# Antibody Fv variants against a Bacteroidota ribosome hibernation promoting factor

The antibody covered a patch of β-sheet on the ribosome hibernation promoting factor from Bacteroidota, along with adjoining loops and part of a helix. This surface mixed acidic and basic side chains with exposed hydrophobic ones. Nothing was tested at the bench: all structures and effects on binding were computational predictions.

Target sequence: MKVHTEAVQFKADQKLINFIEKRLAKMEQYFDRIIEARVILKLENSGQIKDKVAEVSLSVPGDTIFVKETNKSFEASIDGAADALKRQLLKYKEKVKGY

Starting design: VH: QVQLQQSGPRLVRPSQTLSLTCAISGDSIRTTKIGWSWIRQSPSRGLEWLGRTYYFFPIINDYAVSVKSRITVNPDTSRNQFTLQLNSVTPEDTALYYCARINLGPFKPLFAYWGQGTLVTVSS VL: QSALTQPASVSGSPGQSITISCTGTSSDIGLNHFVSWYQQHPDKAPKVLLYDRNKRRSGVSSRFSGSKSGNTASLTISGLQAEDQADYHCSSYVFGPGWVFGGGTKLTVL

The predicted pose of the binder on its target:
């Protein structure tokens, strides 16, 4: 699965990019025909402690799944996004019947 | 060049079934990255997505909650077309009906190609 | 009755910029990036202008731009021209519920 990661107005280090790719690669165990993933990392200027935003989109046949998580770190946001994506992928898999 | 041609009756009586057909040229209804949809437009509600069909292994159908109990969208691969059936119509179903092709490229859930539109009136 | 709220009409003079708003909820416009804008001239089917909130469809003038903040998406038309007089519709797509549209905005070029 191809993962495209963009950081808005900062540079994500290679350890973070590798963590994202490894964590999202696990989504293929729930559905093996994911076309690609788009990750957008943002810092939210709200003054709140949880200000690391991860927006994750998965392209699947016939559909696009989106989740957004905010946490104290990008890694925590990606973990939350991966959990939300798992639930959405299982729901999509049920919809497409017999995959 | 993708083209969508609509046909069907323009007047339907209350409680009957509204049926419309959309014929496809320049593309195949079996294309796996493409969806086929019905949308209607009225002065009071504007544009309203009704439902779609597409091929992913078997046929997949998704319907808007507002019409889910009354709607069926059926592909016909032998004629390269798809139909709308809306049961138990009332005057509130009076609208300009469009068929449309969903452009399902990565991250592009949008309606790129539209039929010519069919004004359907529901009245006694 | 539309799920997304747009002003019924807006107007502007040639050369001006105008903005059309599209307000929804955290469950649609505020949820993701899958917001699209359609232009519809009288007696014609809608035509895609923007998708993914701010990306122009091929062949669409750079005078059209889009943005989103919170639960509101915006279409901006700069350098207004007579041919921009049309109806404009926003839409939101969410996995599960599907597509919802705004009620439409009639743009008058004065």
């Amino acid at each position: 699965m191809k993962v495209h990661t963009e950081a808005v107005q900062f540079k994500a280090d290679q350890k973070l990019i590798n963590f994202i790719e490894k964590r999202l690669a696990k989504m293929e165990q729930y559905f093996d025909r994911i076309i690609e993933a788009r990750v957008i990392l943002k810092l939210e200027n709200s003054g709140q402690i949880k200000d690391k935003v991860a927006e994750v989109s998965l392209s699947v046949p016939g559909d696009t799944i989106f989740v957004k998580e905010t946490n104290k770190s990008f890694e925590a946001s990606i973990d939350g996004a991966a959990d939300a994506l798992k639930r959405q992928l299982l729901k999509y898999k049920e919809k497409v019947k017999g995959y | 060049q993708v083209q969508l041609q609509q046909s069907g009756p323009r007047l339907v009586r209350p409680s009957q079934t509204l049926s419309l057909t959309c014929a496809i040229s320049g593309d195949s209804i079996r294309t796996t990255k493409i969806g086929w949809s019905w949308i209607r437009q009225s002065p009071s509600r504007g544009l309203e997505w009704l439902g779609r069909t597409y091929y992913f292994f078997p046929i997949i159908n998704d319907y808007a909650v507002s019409v889910k109990s009354r709607i069926t969208v059926n592909p016909d691969t032998s004629r390269n077309q798809f139909t709308l059936q809306l049961n138990s119509v009332t005057p509130e179903d009076t609208a300009l009906y469009y068929c449309a092709r969903i452009n399902l490229g990565p991250f592009k859930p949008l309606f790129a190609y539209w039929g010519q539109g069919t004004l359907v009136t529901v009245s006694s | 009755q539309s799920a997304l709220t747009q002003p019924a009409s807006v107007s502007g003079s040639p050369g001006q910029s105008i903005t059309i708003s599209c307000t929804g909820t955290s469950s649609d416009i505020g949820l993701n990036h899958f917001v699209s804008w359609y232009q519809q001239h009288p007696d014609k089917a809608p035509k895609v202008l923007l998708y993914d909130r701010n990306k122009r469809r091929s062949g669409v003038s750079s005078r059209f731009s889009g943005s989103k903040s919170g639960n509101t998406a915006s279409l901006t038309i700069s350098g207004l021209q007579a041919e921009d007089q049309a109806d404009y519709h926003c839409s939101s797509y969410v996995f599960g519920p599907g597509w919802v549209f705004g009620g439409g905005t009639k743009l008058t070029v004065l």

HC and LC mark residues of the antibody's heavy and light chains, numbered sequentially along each chain rather than by an antibody scheme. Each step was built on, and compared with, the working design, meaning the best variant up to that point.

## Step 1

The substitutions were P to R at HC position 106 and Y to R at LC position 93. The proline, in CDR-H3, had rested against target E36, and the tyrosine, in CDR-L3, had hydrogen-bonded to target D63.

Predicted binding was weaker, and the starting design was kept. The variant could not be placed reliably on the target. Nearby acidic residues were apparently not enough to make this pair of arginines favorable.

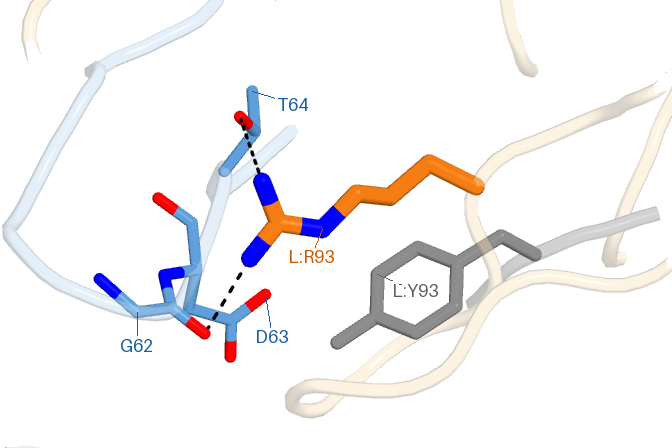
Y to R at LC position 93, with the old side chain gray, the new one orange, and target G62, D63 and T64 blue. Dashes in these pictures mark polar contacts in a single prediction; the text follows the consensus of the predictions, so the two can differ.

## Step 2

H to L at LC position 33 (CDR-L1) was paired with K to E at LC position 55 (CDR-L2). The histidine had hydrogen-bonded to target E55, while the lysine had sat near the similarly charged target R38.

The pair was expected to reduce affinity and was dropped. No dependable complex emerged. Leucine's side chain cannot form hydrogen bonds, a loss that may have outweighed any relief of charge repulsion.

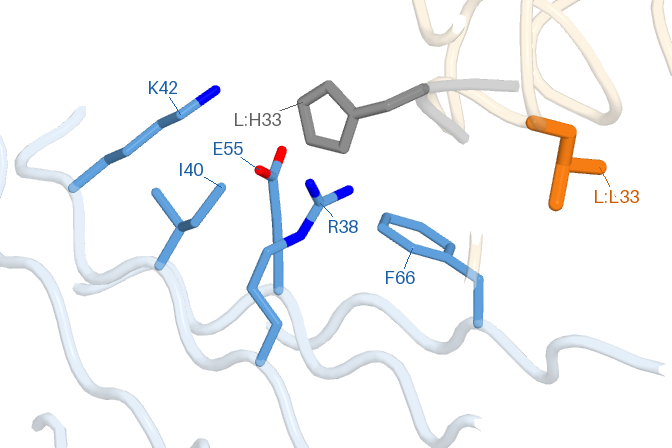
H to L at LC position 33, overlaid on the earlier design's pose, near target R38, E55 and F66.

## Step 3

This step combined F to M at HC position 56 (CDR-H2) with F to I at LC position 95 (CDR-L3). The HC ring had touched target F31, R33, P61 and V96, and the LC ring target D63, I65, Q88 and Y92.

Together they were predicted to diminish binding, and neither was retained. The binding geometry was uncertain, but hydrophobicity alone may not have replaced a flat ring at one or both sites.

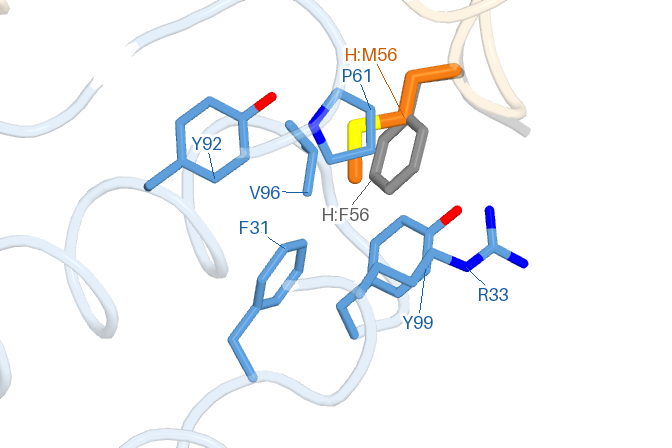
F to M at HC position 56, beside target F31, R33, P61 and V96.

## Step 4

P to R at HC position 58 came with F to P at HC position 107. The CDR-H2 proline had only grazed target V96 and K97. The CDR-H3 phenylalanine had lain across target E36, A37, R38, S57, L58, S59 and T64.

The starting design stayed, as predicted binding was weaker. With no trustworthy pose, the cause was unclear, though proline could hardly have covered the sheet as phenylalanine did.

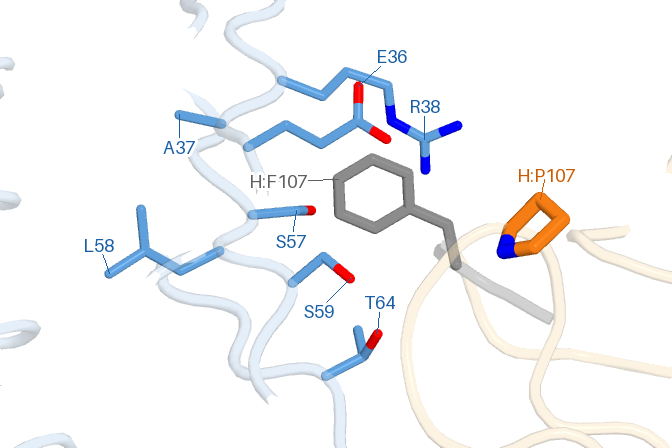
F to P at HC position 107, overlaid on the earlier design's pose, with target E36, R38, S57 and S59.

## Step 5

The substitutions were I to Y at HC position 34 (CDR-H1), I to W at HC position 59 (CDR-H2) and G to V at LC position 98 (CDR-L3). None of the old residues had touched the target consistently.

The combination was predicted to boost binding and became the working design. The new residues made no lasting contact either, so any effect was probably indirect, perhaps through loop shape. HC R52 settled against target G62, HC P106 reached target I35, and LC Y93 hydrogen-bonded to the backbone of target T64. Meanwhile, HC R52 lost its salt bridge to target D63, and HC F56 and I60 left target V96 and K95, respectively.

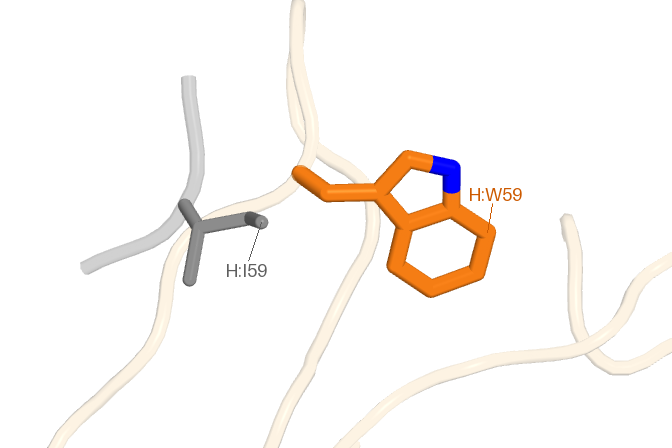
I to W at HC position 59, with no target residue near enough to be shown.

## Step 6

R to E at HC position 52 (CDR-H2) accompanied F to E at LC position 95. The arginine had lain against target G62 and hydrogen-bonded to its backbone. The phenylalanine had contacted target D63, T64, I65, Q88 and Y92.

These substitutions were expected to reduce affinity sharply and were discarded. No reliable pose was found. Placing carboxylates near target D63 plausibly added repulsion to the loss of aromatic packing.

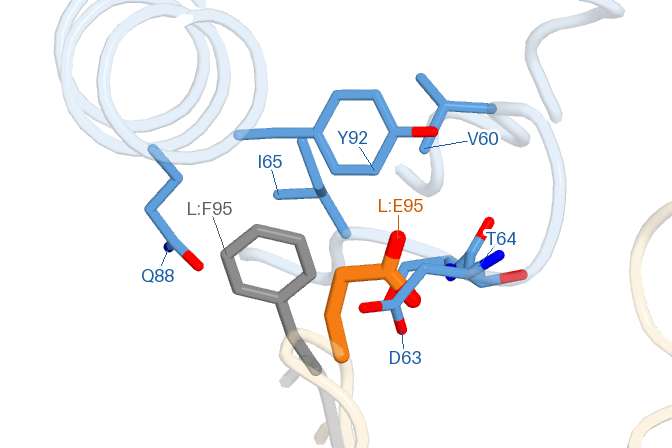
F to E at LC position 95, overlaid on the earlier design's pose, among target D63, I65, Q88 and Y92.

## Step 7

The LC received H to Y at position 33, Y to V at position 93 and P to L at position 97. The histidine had touched target F66 and the proline target D63. The tyrosine had hydrogen-bonded to target D63 and the T64 backbone.

Predicted binding was much weaker, leaving the working design unchanged. The variant's placement was unresolved. Valine's inability to supply the tyrosine's hydrogen bonds was one possible cause.

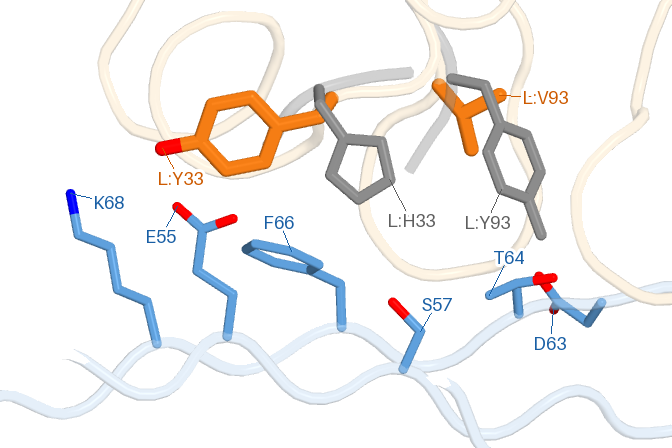
H to Y at LC position 33 and Y to V at LC position 93, overlaid on the earlier design's pose, with target D63, T64 and F66.

## Step 8

F to L at HC position 56 was tried with F to H at LC position 34 (CDR-L1). The HC ring had met target R33 and P61, and the LC ring target T64.

The pair was predicted to diminish binding greatly and was set aside. No convincing complex was available to explain this. Reduced loop coverage by leucine, or histidine's greater polarity, may have contributed.

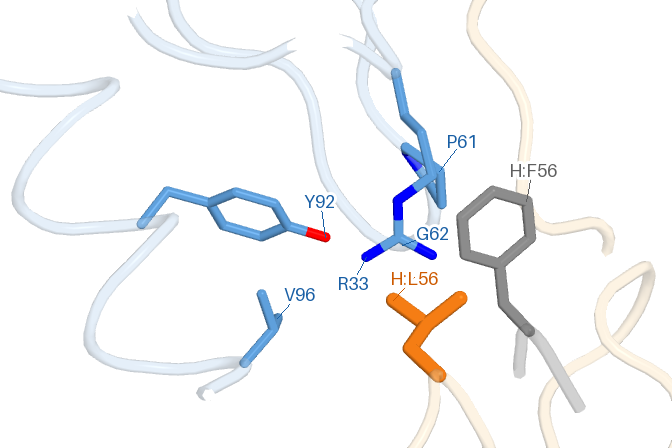
F to L at HC position 56, near target R33, P61 and G62.

## Step 9

The HC received Y to G at position 54 (CDR-H2) and P to Y at position 106. The old tyrosine had leaned on target G62, and the proline on target I35 and E36.

This variant was expected to enhance affinity greatly and became the working design. HC G54 made no persistent contact, while HC Y106 touched target I35 and formed a backbone hydrogen bond to target S59. HC F56 shifted its packing from target R33 to G62, and the backbones of HC F56 and F57 hydrogen-bonded to target R33. Removing a bulky ring may have let CDR-H2 settle closer, although neither substitution was tested alone.

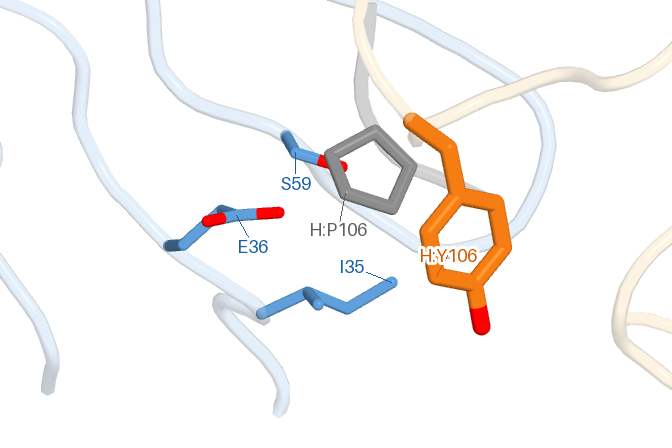
P to Y at HC position 106, beside target I35, E36 and S59.

## Step 10

F to L at HC position 56 was now combined with G to D at HC position 105 (CDR-H3). The phenylalanine had touched target P61 and G62, with a backbone hydrogen bond to target R33. The glycine's backbone had bonded to target S59.

Predicted binding was weaker, so neither was kept. HC L56 retained only target P61, and HC D105 merely brushed target I35. CDR-H2 lost its bonds to target R33 and its packing against target Y99, which probably outweighed new CDR-H3 contacts with target G62 and D63.

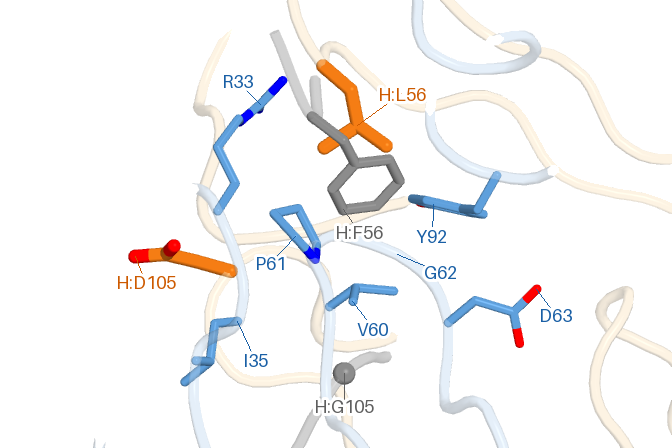
F to L at HC position 56 and G to D at HC position 105, with target R33, I35, P61 and G62.

## Step 11

G to A at HC position 105 came with F to L at LC position 34. The glycine had hydrogen-bonded to target S59, and the phenylalanine had rested on target T64 and F66.

The substitutions were predicted to boost binding, and both entered the working design. HC A105 had no stable contact, and LC L34 kept only target F66. LC N32 and H33 left that ring, but LC L31 reached target K68, and LC N32 met target V67 and hydrogen-bonded to the K68 backbone. The smaller leucine may have allowed CDR-L1 to shift along this strand.

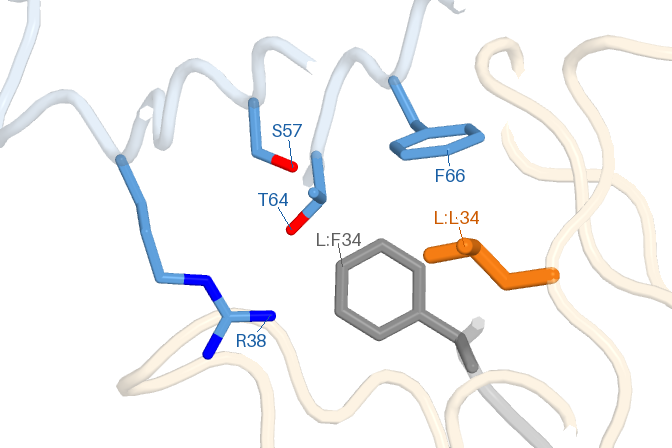
F to L at LC position 34, near target T64 and F66.

## Step 12

The LC substitutions were R to V at position 53 (CDR-L2) and Y to F at position 93. The arginine had formed a salt bridge with target E55 and touched target F66, close to the positive target K42 and K68. The tyrosine had hydrogen-bonded to target D63 and the T64 backbone.

The pair was expected to reduce affinity and was not adopted. LC V53 made no regular contact, LC F93 simply lay against target T64, and CDR-L1 slipped from target V67 and K68 back to F66. Losing the salt bridge, the hydroxyl or both was the likely cost.

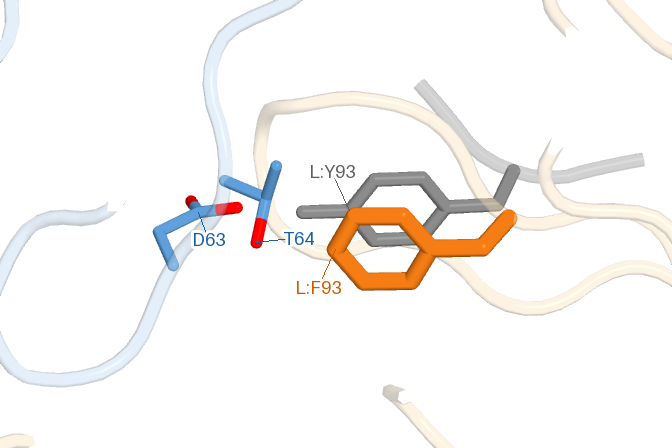
Y to F at LC position 93, beside target D63 and T64.

## Step 13

L to W at LC position 34 was paired with P to E at LC position 97. The leucine had contacted target F66, and the proline target D63.

Predicted binding was far weaker, and the working design stood. LC W34 touched target T64 and F66, but CDR-L1 again lost target V67 and K68. LC E97 only skimmed target G62 and D63. Tryptophan's bulk may have displaced its loop, and the glutamate may have been repelled by target D63.

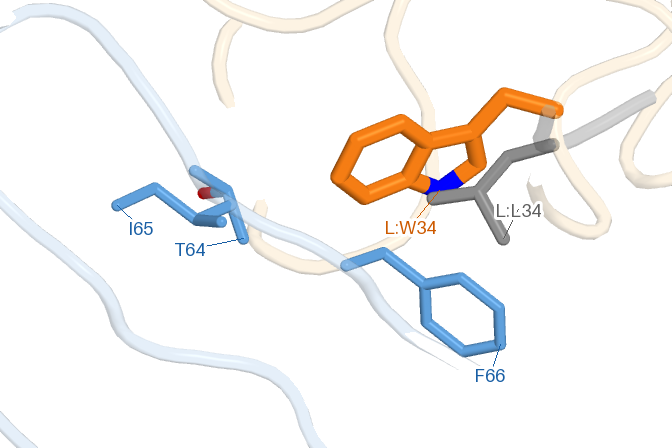
L to W at LC position 34, with target T64, I65 and F66.

## Step 14

This step joined Y to N at HC position 106 with G to I at LC position 96 (CDR-L3). By then the tyrosine had only marginal contact with target E36, while the glycine's backbone had hydrogen-bonded to target D63 and K95.

The combination was predicted to diminish binding severely and was dropped. HC N106 had no sustained contact, and LC I96 remained only loosely near target D63 and K95, without the hydrogen bonds. A branched residue perhaps could not adopt the backbone shape that glycine allowed.

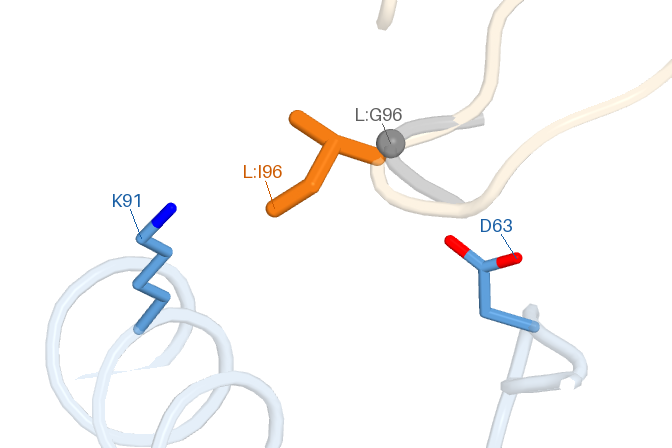
G to I at LC position 96, near target D63 and K91.

## Step 15

L to I at HC position 104 (CDR-H3) accompanied L to F at LC position 31 (CDR-L1). These leucines had touched target G62 and K68, respectively.

Predicted binding was weaker, so both leucines stayed. HC I104 contacted target G62 and D63 and gained a backbone hydrogen bond to target T64, while LC F31 only grazed target F66 and K68. With gains on one chain and looser contact on the other, the contacts did not clearly explain the result.

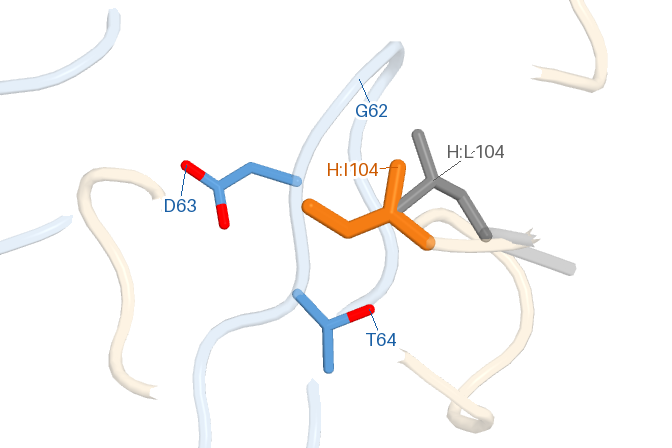
L to I at HC position 104, beside target G62, D63 and T64.

## Step 16

F to I at HC position 107 was combined with L to W at LC position 31. The phenylalanine had spanned target E36 to R38 and S57 to S59, and the leucine had lain against target K68.

The pair was expected to reduce affinity substantially and was discarded. HC I107 reached only target R38, S57 and T64. LC W31 touched target V67 and K68, but LC N32 lost its hold on both. Poorer sheet coverage and crowding in CDR-L1 were both plausible causes.

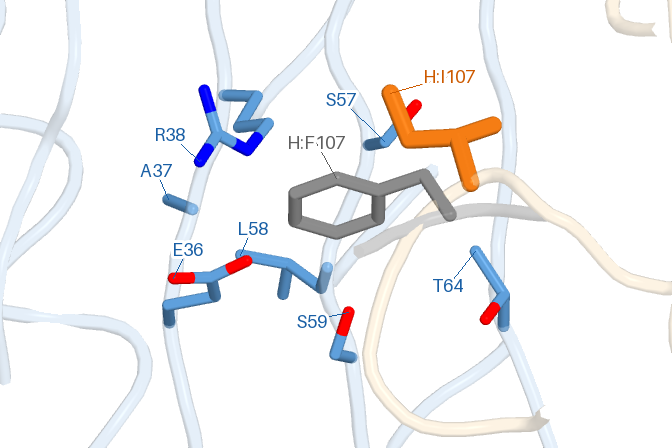
F to I at HC position 107, with target E36, R38, S57, S59 and T64.

## The final design

The best design was the one from step 11, with predicted binding much stronger than at the start. Its HC carried I to Y at position 34, Y to G at 54, I to W at 59, G to A at 105 and P to Y at 106. Its LC carried F to L at position 34 and G to V at 98.

Final sequence: VH: QVQLQQSGPRLVRPSQTLSLTCAISGDSIRTTKYGWSWIRQSPSRGLEWLGRTGYFFPWINDYAVSVKSRITVNPDTSRNQFTLQLNSVTPEDTALYYCARINLAYFKPLFAYWGQGTLVTVSS VL: QSALTQPASVSGSPGQSITISCTGTSSDIGLNHLVSWYQQHPDKAPKVLLYDRNKRRSGVSSRFSGSKSGNTASLTISGLQAEDQADYHCSSYVFGPVWVFGGGTKLTVL

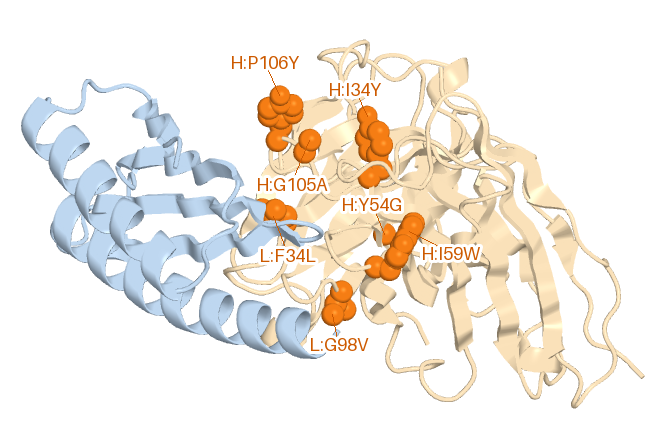
The whole final complex, with the target pale blue, the binder pale orange, and side chains that differ from the start as orange spheres.

## What this target wants from a binder

The predictions favored aromatic rings at HC F107 across the sheet, HC F56 against target P61 and G62, and LC F95 between strand and helix. Around target G62 to T64, they favored hydrogen bonds from HC R52, LC Y93 and the backbone of LC G96, with LC P97 alongside. Salt bridges linked LC D52, LC R53 and HC D62 to target R38, E55 and K95, respectively.

The preferred combinations put glycine at HC 54 with tyrosine at HC 106, and alanine at HC 105 with leucine at LC 34. The predictions disfavored variants that removed the central rings, added acids near target D63, or replaced the leucines at LC 31 and 34 with large aromatics. Because substitutions always came in groups, each single-position preference remained an inference.